# Reshaping an antibody Fv against an HPt domain-containing protein

The binder covers a helical surface of an HPt domain-containing protein from Bacillota, where hydrophobic side chains lie among small polar and charged ones.

Target sequence: MITLSECYEKMEGNYLDVKTRLRSDRLIDKFLKKFLDDPSFSQFMQAIDEKNAKDAFMALHTLKGICQNLGMGALYESANELCELFRLGWSDEGASKSTTLGVVYEQTINAIKEHFL

Starting Fv: VH: QVQLVQSGAEVKKPGASVKVSCKAFGYISIGATMHWVRQAPGQGLEWVGWILLKKDKLRYAQKFQGRVTMTRDTSISTAYMELSRLRSDDTAVYYCARGLLLAGIALILYWGQGTMVTVSS VL: DIQMTQSPSSVSASVGDRVTIACQASQSISDDLNWYQQRPGKAPQLLIYKASNLWSGVPSRFSGSGSGTDFTLTINSLQPEDFATYYCQQPNVYSSTFGGGTKLEIK

A model of the two together, with the target as the first chain:
């Protein structure tokens, strides 16, 4: 079990930013738990597998917004970069860079899980 | 902190089979893979294959095709590798390794502690 | 299969040294190359993915570069814990291959 501050450090996020926005650790905990059930990343993976640029963009746009609100800085930056790459259609560069998003997503999820152990 | 815990060392005779287990602790995403990689004493790493933990999809290295079977039991978060018709040059440490499958790439992130399999008469 | 050739097979160095390890693919793999560290008696650990990205918790003295067929791993200011064997890997889903390894020994 790790603290919220340690959790945000491990995910390369900004605890002070999310604390300022949400004002309580209880609310931060609530939304971190909800994030574990968010389908945006799995929807993105499916879109990449199907080469569906529209669905990839929409999944990334949703994930990006959630990450911004929750102070998940590293995941936000990766999702935002990919979101822009898919905005106007299929991007081979975006597909190649999806590995980096996957790594940062795993890092973020593992930090959240460790916090709630 | 993803943790992988493998079953204990095995000693087998030529012609036998071995089944190594790997229990995963932590989150398992839809793209999560379990790789198996072996290392003979004093040698380098050799990829054996991977299995997706949440879908019915796998790949074996050609060298092991016909002798290796990879399975998983999602109810206990455990993956298995079975190698049949063992011979002395199958003596190695067998690692399970948790990875991700994205855009044609199977990335390895976390490794188990290894299971020594010794094949001798 | 894509063959991965590492050089040198071993290198002797002192604490504080700068070490560069090379990895060459038999055909272009773009930037799809990973580096692993294996300390004696331990399982390998991921260091670098996609040629140049440091994995979580990896010290900044490690860096990777290259694309296509030629890749390098660089360790700046070698520390005692860095004496290990290093492996490159091309992670193609159909036929992943590792380099033969580079053993880094204390001089």
């Amino acid at each position: 079990m790790i603290t919220l501050s340690e959790c945000y450090e491990k995910m390369e996020g900004n605890y002070l930013d999310v604390k300022t926005r949400l004002r309580s650790d209880r609310l931060i905990d609530k939304f971190l738990k909800k994030f574990l059930d968010d389908p945006s990343f799995s929807q993105f993976m499916q879109a990449i597998d199907e080469k569906n640029a529209k669905d990839a963009f929409m999944a990334l746009h949703t994930l990006k917004g959630i990450c911004q609100n929750l102070g998940m800085g590293a995941l936000y930056e990766s999702a935002n970069e990919l979101c822009e790459l898919f905005r106007l259609g299929w991007s081979d560069e975006g597909a190649s860079k999806s590995t980096t998003l996957g790594v940062v997503y795993e890092q973020t999820i593992n930090a959240i899980k460790e916090h709630f152990l | 902190q993803v943790q992988l815990v493998q079953s204990g060392a095995e000693v087998k005779k030529p012609g036998a089979s071995v089944k190594v287990s790997c229990k995963a602790f932590g989150y398992i995403s839809i793209g999560a893979t379990m790789h198996w990689v072996r290392q003979a004493p004093g040698q380098g790493l050799e990829w054996v294959g991977w299995i997706l933990l949440k879908k019915d999809k796998l790949r074996y290295a050609q060298k092991f095709q016909g002798r290796v079977t990879m399975t998983r039991d999602t109810s206990i978060s455990t993956a298995y590798m079975e190698l049949s018709r063992l011979r002395s040059d199958d003596t190695a440490v067998y690692y399970c390794a948790r990875g991700l499958l994205l855009a044609g790439i199977a990335l390895i992130l976390y490794w188990g502690q290894g299971t020594m399999v010794t094949v001798s008469s | 299969d894509i063959q991965m050739t590492q050089s040198p097979s071993s290198v002797s160095a002192s604490v504080g040294d700068r070490v560069t390890i090379a990895c060459q693919a038999s055909q272009s793999i773009s930037d799809d190359l990973n580096w692993y560290q294996q300390r004696p008696g331990k399982a390998p650990q991921l260091l670098i993915y996609k040629a140049s990205n440091l994995w979580s918790g990896v010290p900044s003295r490690f860096s990777g570069s290259g694309s296509g067929t030629d890749f390098t791993l660089t360790i700046n200011s070698l520390q005692p814990e860095d004496f290990a064997t290093y492996y490159c890997q091309q992670p193609n889903v159909y036929s992943s291959t590792f380099g033969g390894g580079t053993k880094l020994e204390i001089k």

Computation, not measurement, supplies every structure here and every verdict on whether binding rises, falls or holds. VH and VL mark the binder's heavy and light chains, each numbered sequentially. Every round mutates the baseline, the best design so far.

## Round 1: VH G31F and VH A106N

VH G31 in CDR-H1 grazes target M45, while VH A106 in CDR-H3 has no lasting contact. Is binding better after these mutations, or not?

Prediction: It's worse. The variant has no reliable pose, so contacts cannot explain the loss. A rigid ring may be hard to fit where glycine sits.

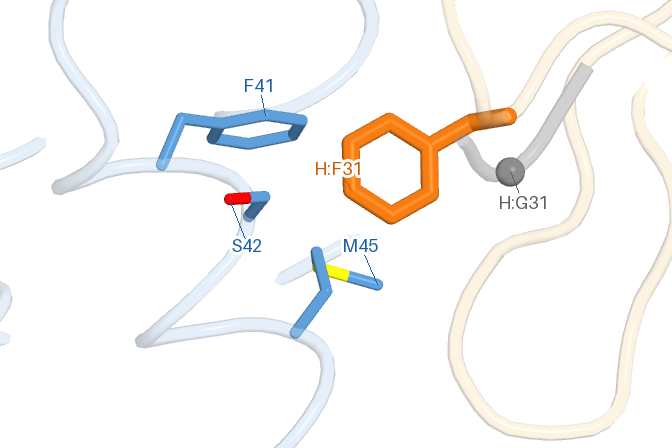
VH G31F, with the old residue gray, the new one orange, and target F41, S42 and M45 blue. The close-ups each come from a single predicted structure, whose polar contacts are dashed; the discussion ignores those that don't recur across predictions.

## Round 2: VH R98Y and VL Y49L

VH R98 in CDR-H3 forms a salt bridge with target E106, and framework residue VL Y49 rests against target T100 and V103. Is this variant at least as good as the baseline?

Prediction: No, it falls short, and its placement is uncertain. Tyrosine cannot replace arginine's charge, and leucine lacks a broad aromatic face. Either loss could be responsible.

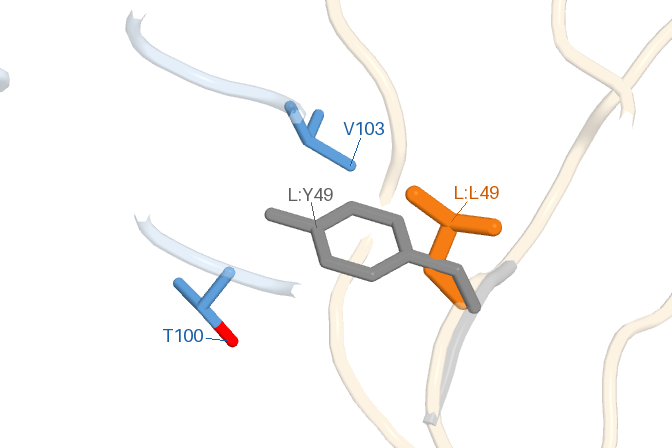
VL Y49L, overlaid on the earlier design's pose, with target T100 and V103.

## Round 3: VH L109T and VL N53E

VH L109 in CDR-H3 lies against target E106, and VL N53 in CDR-L2 brushes target T100. How do these mutations affect the bound state?

Prediction: It is destabilised, with no dependable pose. Threonine offers less packing surface, and an added negative charge may be unwelcome on a face that carries target E106.

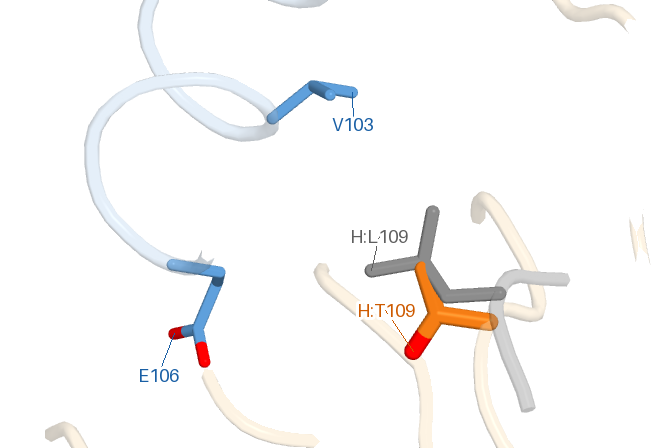
VH L109T with target V103 and E106.

## Round 4: VH L109I and VH Y110N

In CDR-H3, VH L109 touches target E106, while VH Y110 hydrogen-bonds to target N110. What does mutating both do to binding?

Prediction: It weakens binding. The new contacts are unresolved, but asparagine may be too short to keep the hydrogen bond, and isoleucine's branching may shift the loop base.

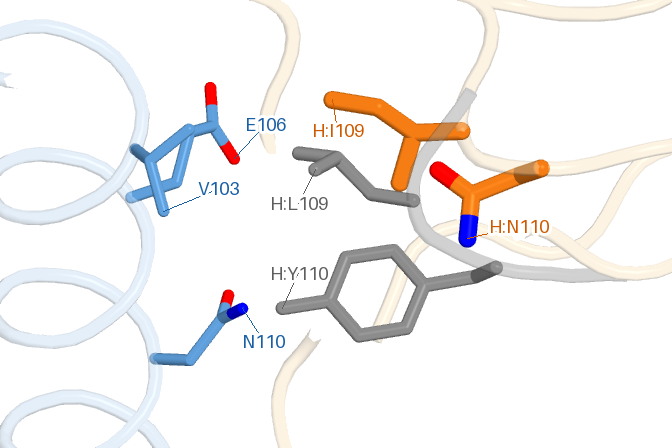
VH L109I and VH Y110N with target V103, E106 and N110.

## Round 5: VH L102Y and VH L107V

Also in CDR-H3, VH L102 leans on target M45, and VH L107 skims target T99 and V103. Do these mutations raise binding?

Prediction: They don't; they lower it. No clear pose emerges. Enlarging one leucine and shortening the other may spoil the loop's fit against the helices.

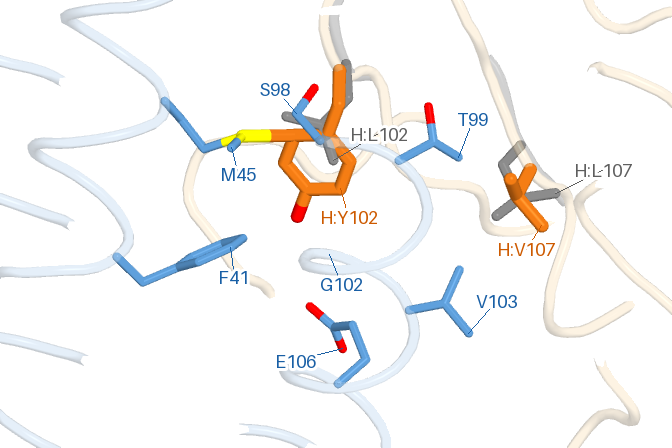
VH L102Y and VH L107V with target residues including M45, T99 and V103.

## Round 6: VH I105T and VH A106N

VH I105 in CDR-H3 only grazes target T99, and VH A106 has no regular partner on the target. Does this variant bind less or more avidly than the baseline?

Prediction: More avidly, and both mutations are kept. VH T105 still grazes target T99, VH N106 makes no lasting contact, and VH L109 loses its packing against target E106. These contacts don't explain the gain. Polar residues may simply suit this lightly engaged part of the loop.

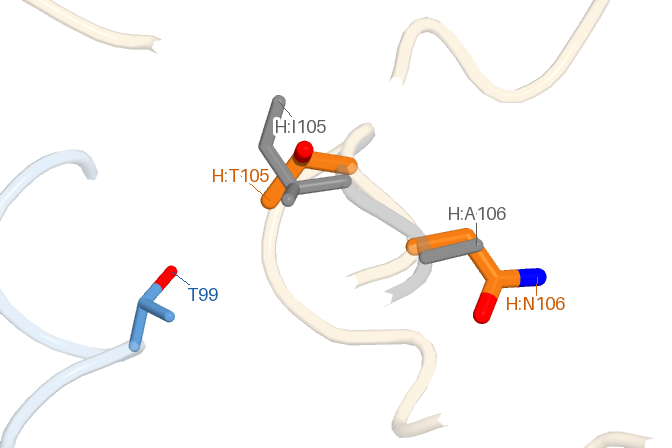
VH I105T and VH A106N with target T99.

## Round 7: VH Y27Q and VH G31M

In CDR-H1, VH Y27 now lies across target Y105, E106, I109 and K113, while VH G31 brushes target M45. Is binding better with this pair, or not?

Prediction: It's far worse, and the pose is unreliable. This baseline may depend on the broad packing of the tyrosine, although the methionine's effect cannot be separated out.

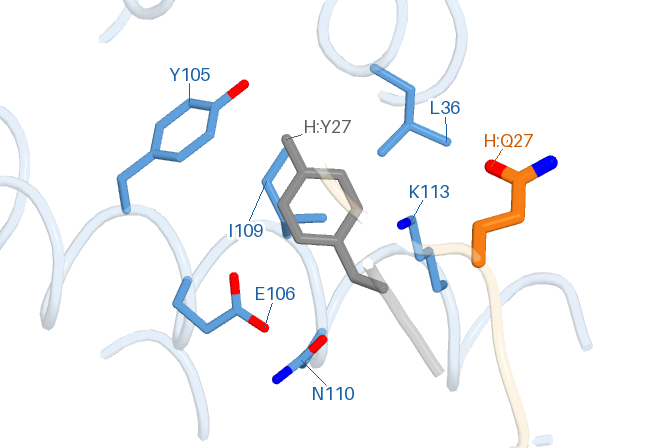
VH Y27Q with target residues including Y105, E106, I109 and K113.

## Round 8: VH L102Y and VL W55R

VH L102 sits against target M45 and S98, and VL W55 in CDR-L2 covers target V103. With the baseline as the bar, does this variant clear it?

Prediction: No, it falls far short and cannot be placed with confidence. Arginine's charge is probably a poor partner for valine, and tyrosine may crowd the leucine's site.

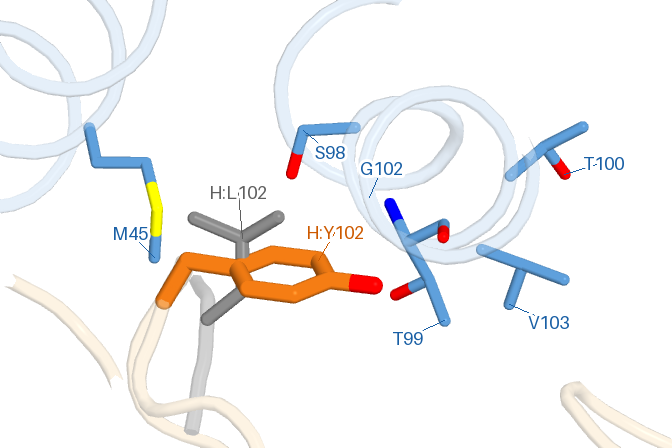
VH L102Y with target residues including M45, S98 and T99.

## Round 9: VH G31F and VH L102Y

Both positions meet target M45, VH G31 faintly and VH L102 more fully, with the leucine also reaching target S98. What is the impact of two aromatic rings on the bound state?

Prediction: It is strongly destabilised. Without a trustworthy pose, crowding around target M45 is only a plausible cause. VH L102Y has now lost in three different pairings, which casts suspicion on it without isolating it.

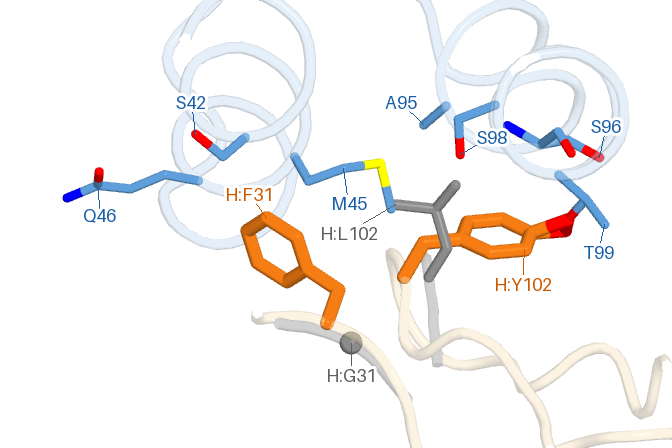
VH L102Y and VH G31F with target residues including S42, M45 and S98.

## Round 10: VH S29L and VL W55F

VH S29 in CDR-H1 hydrogen-bonds to target E106, and VL W55 rests on target V103. What do these mutations do to binding?

Prediction: They strengthen it, and both join the baseline. VH L29 packs against target F41 and E106, while VL F55 still covers target V103. VL S56 gains a hydrogen bond to target Q107, and VH Y27 releases target Y105 and E106. The leucine's packing may outweigh the lost serine bond, and a smaller ring seems sufficient for the valine, but neither mutation can take sole credit.

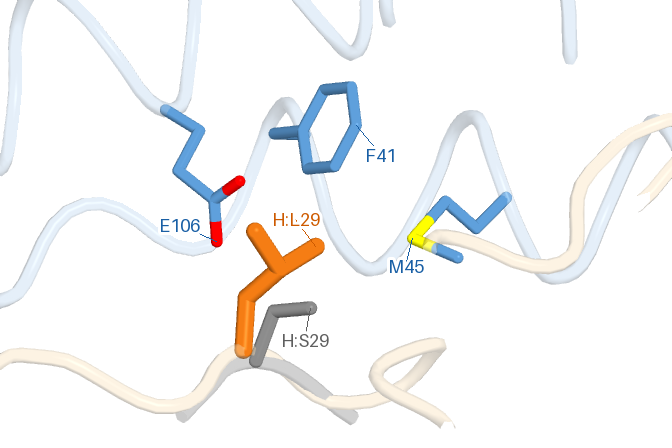
VH S29L with target F41, M45 and E106.

## Round 11: VH Y27Q and VH G31M

On this baseline, VH Y27 packs against just I109 and K113 of the target, and VH G31 still grazes target M45. Does the pair from round 7 raise binding here?

Prediction: It doesn't; binding is about flat, and the baseline stays. VH Q27 keeps both contacts and hydrogen-bonds to the backbone of target L36, while VH M31 settles against target M45. Elsewhere, VH A103 meets target A95, VH L109 meets target E106, and VH Y110 hydrogen-bonds to target N110.

The extra contacts bring no clear gain, yet a previously damaging pair is now tolerated. Perhaps the round 10 mutations leave the interface less reliant on the tyrosine.

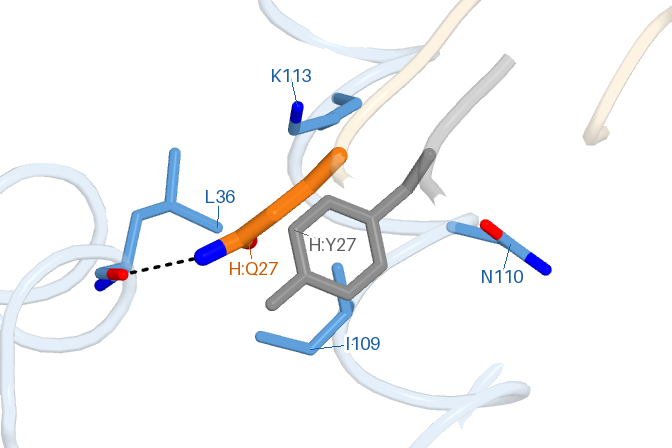
VH Y27Q with target L36, I109, N110 and K113.

## Round 12: VH G31F and VL P91G

VH G31 lightly touches target M45, and VL P91 in CDR-L3 has no persistent contact. Is this variant a less or more avid binder than the baseline?

Prediction: Less avid. VH F31 does pack against target F41 and M45, while VH L102 trades target S98 for T99. The ring may nudge CDR-H3 aside, or the glycine may loosen CDR-L3.

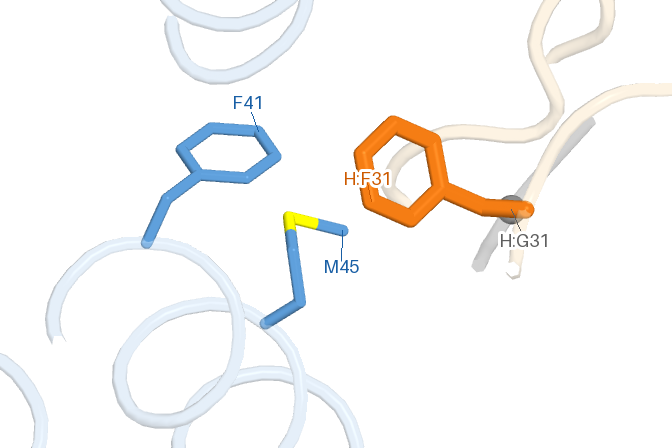
VH G31F with target F41 and M45.

## Round 13: VH Y110L and VL N53L

VH Y110 now only skims target E106 and N110, as VL N53 does target T100. Is binding better with leucine at both positions, or not?

Prediction: It's worse. VH L110 has no stable contact, and VL L53 still only brushes target T100. Such small contact changes explain little, though the tyrosine may help support the base of CDR-H3.

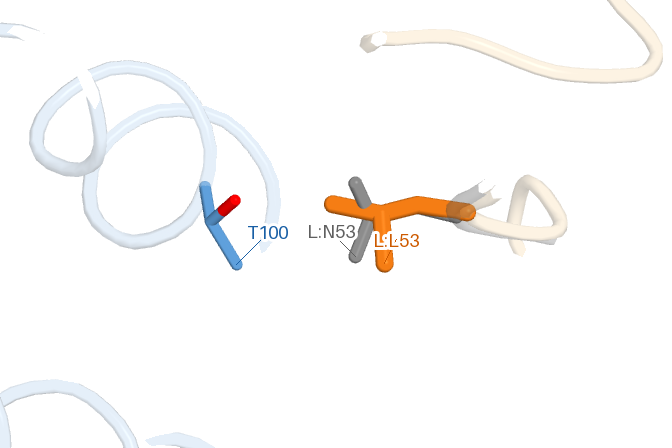
VL N53L with target T100.

## Round 14: VH Y27L and VL Y49K

VH Y27 rests on target I109 and K113, and VL Y49 on target T100 and V103. Does a variant without these tyrosines at least match the baseline?

Prediction: No, it falls far short, with no reliable pose. Lysine may be a poor substitute for a ring beside target V103. Leucine, meanwhile, cannot make the side-chain hydrogen bonds open to glutamine at VH position 27.

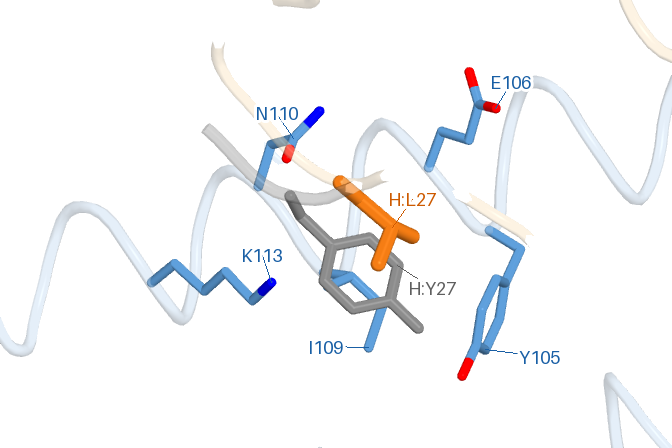
VH Y27L with target residues including I109, N110 and K113.

## Round 15: VH Y110F and VL K50N

VH Y110 grazes target E106 and N110. VL K50 in CDR-L2 hydrogen-bonds to target S96 and lies along target T99. How does the bound state respond to these mutations?

Prediction: It is greatly destabilised, and its geometry is uncertain. Asparagine probably lacks the reach to serve both of lysine's partners, though losing the tyrosine hydroxyl could also matter.

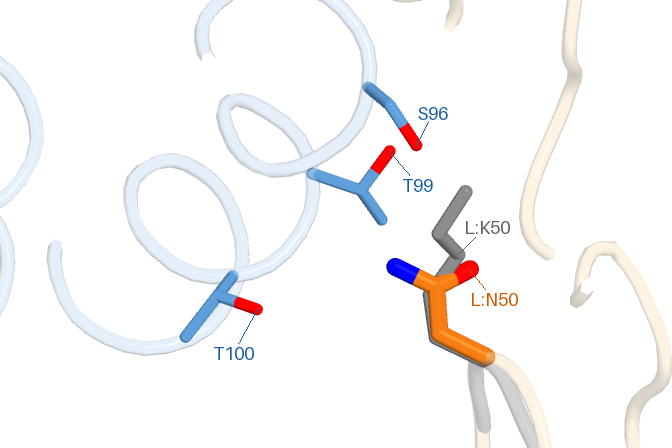
VL K50N with target S96, T99 and T100.

## Round 16: VH L52S and VL S96P

Neither VH L52 in CDR-H2 nor VL S96 in CDR-L3 keeps contact with the target. What does changing them do to binding?

Prediction: It strengthens binding, and both mutations are kept. Neither new residue engages the target, but VH K55 in CDR-H2 gains a salt bridge with target D49, while VL S56 loses its bond to target Q107. The benefit is probably indirect: a smaller side chain may let CDR-H2 settle differently, and proline may stiffen CDR-L3.

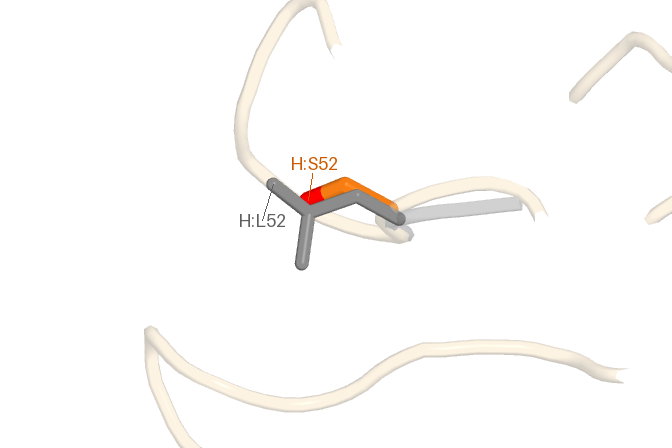
VH L52S, with no target residue near enough to be drawn.

## Round 17: VH I30P and VL K50S

VH I30 in CDR-H1 presses on target M45. VL K50 hydrogen-bonds to the backbone and side chain of target S96 and lies against target T99. Do these mutations raise binding?

Prediction: They don't; they lower it sharply. VH P30 only skims target S42 and M45, while VL S50 loses the hydrogen bonds and scarcely reaches target T99. Loosening two separate footholds at once is the likely cause.

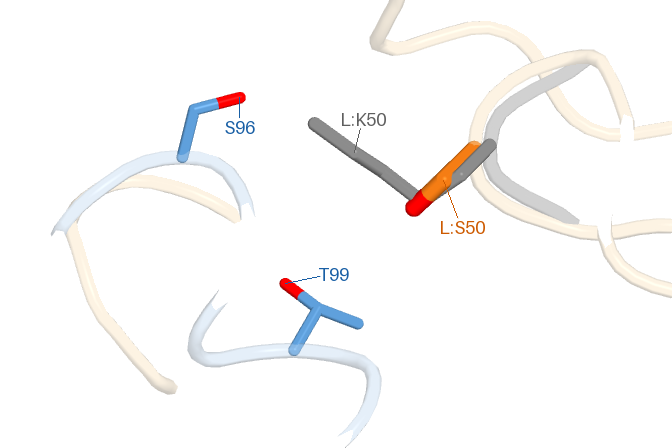
VL K50S with target S96 and T99.

## The resulting design

The best design is the round 16 variant, carrying VH S29L, L52S, I105T and A106N with VL W55F and S96P. It is predicted to bind far better than the starting Fv, and its interface is modelled with moderate confidence.

Final Fv: VH: QVQLVQSGAEVKKPGASVKVSCKAFGYILIGATMHWVRQAPGQGLEWVGWISLKKDKLRYAQKFQGRVTMTRDTSISTAYMELSRLRSDDTAVYYCARGLLLAGTNLILYWGQGTMVTVSS VL: DIQMTQSPSSVSASVGDRVTIACQASQSISDDLNWYQQRPGKAPQLLIYKASNLFSGVPSRFSGSGSGTDFTLTINSLQPEDFATYYCQQPNVYSPTFGGGTKLEIK

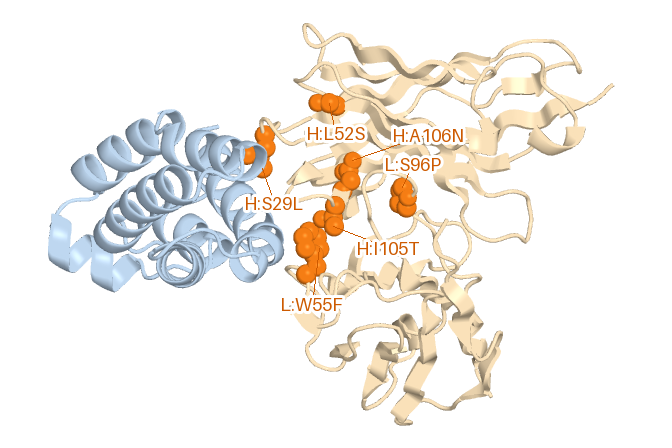
The whole final complex, with the target pale blue, the binder pale orange, and side chains that differ from the start as orange spheres.

## What does this target want from a binder?

The predictions favor aliphatic side chains against the helices: VH I30 and L102 on target M45, VH L29 on target Y105 and E106, and VH L100, A103 and L107 on target G102, A95 and T99 respectively. Around target V103 they favor aromatic rings, supplied by VL Y49 and F55. VH Y27 covers target I109 and K113, where glutamine can also serve in a suitable background.

Long, positively charged side chains provide the modelled polar anchors. VH R98 pairs with target E106, VH K55 pairs with target D49, and VL K50 reaches target S96. Away from the main contacts, the favored design has small polar residues at VH positions 52, 105 and 106 and proline at VL position 96.

The predictions argue against phenylalanine at VH position 31, tyrosine at VH position 102, a shorter residue in place of VL K50, and positive charge in place of the rings on target V103. Variants replacing VH R98, L109 or Y110, or VL N53, also fare worse. Because every mutation comes with a partner, these preferences for single positions remain inferences.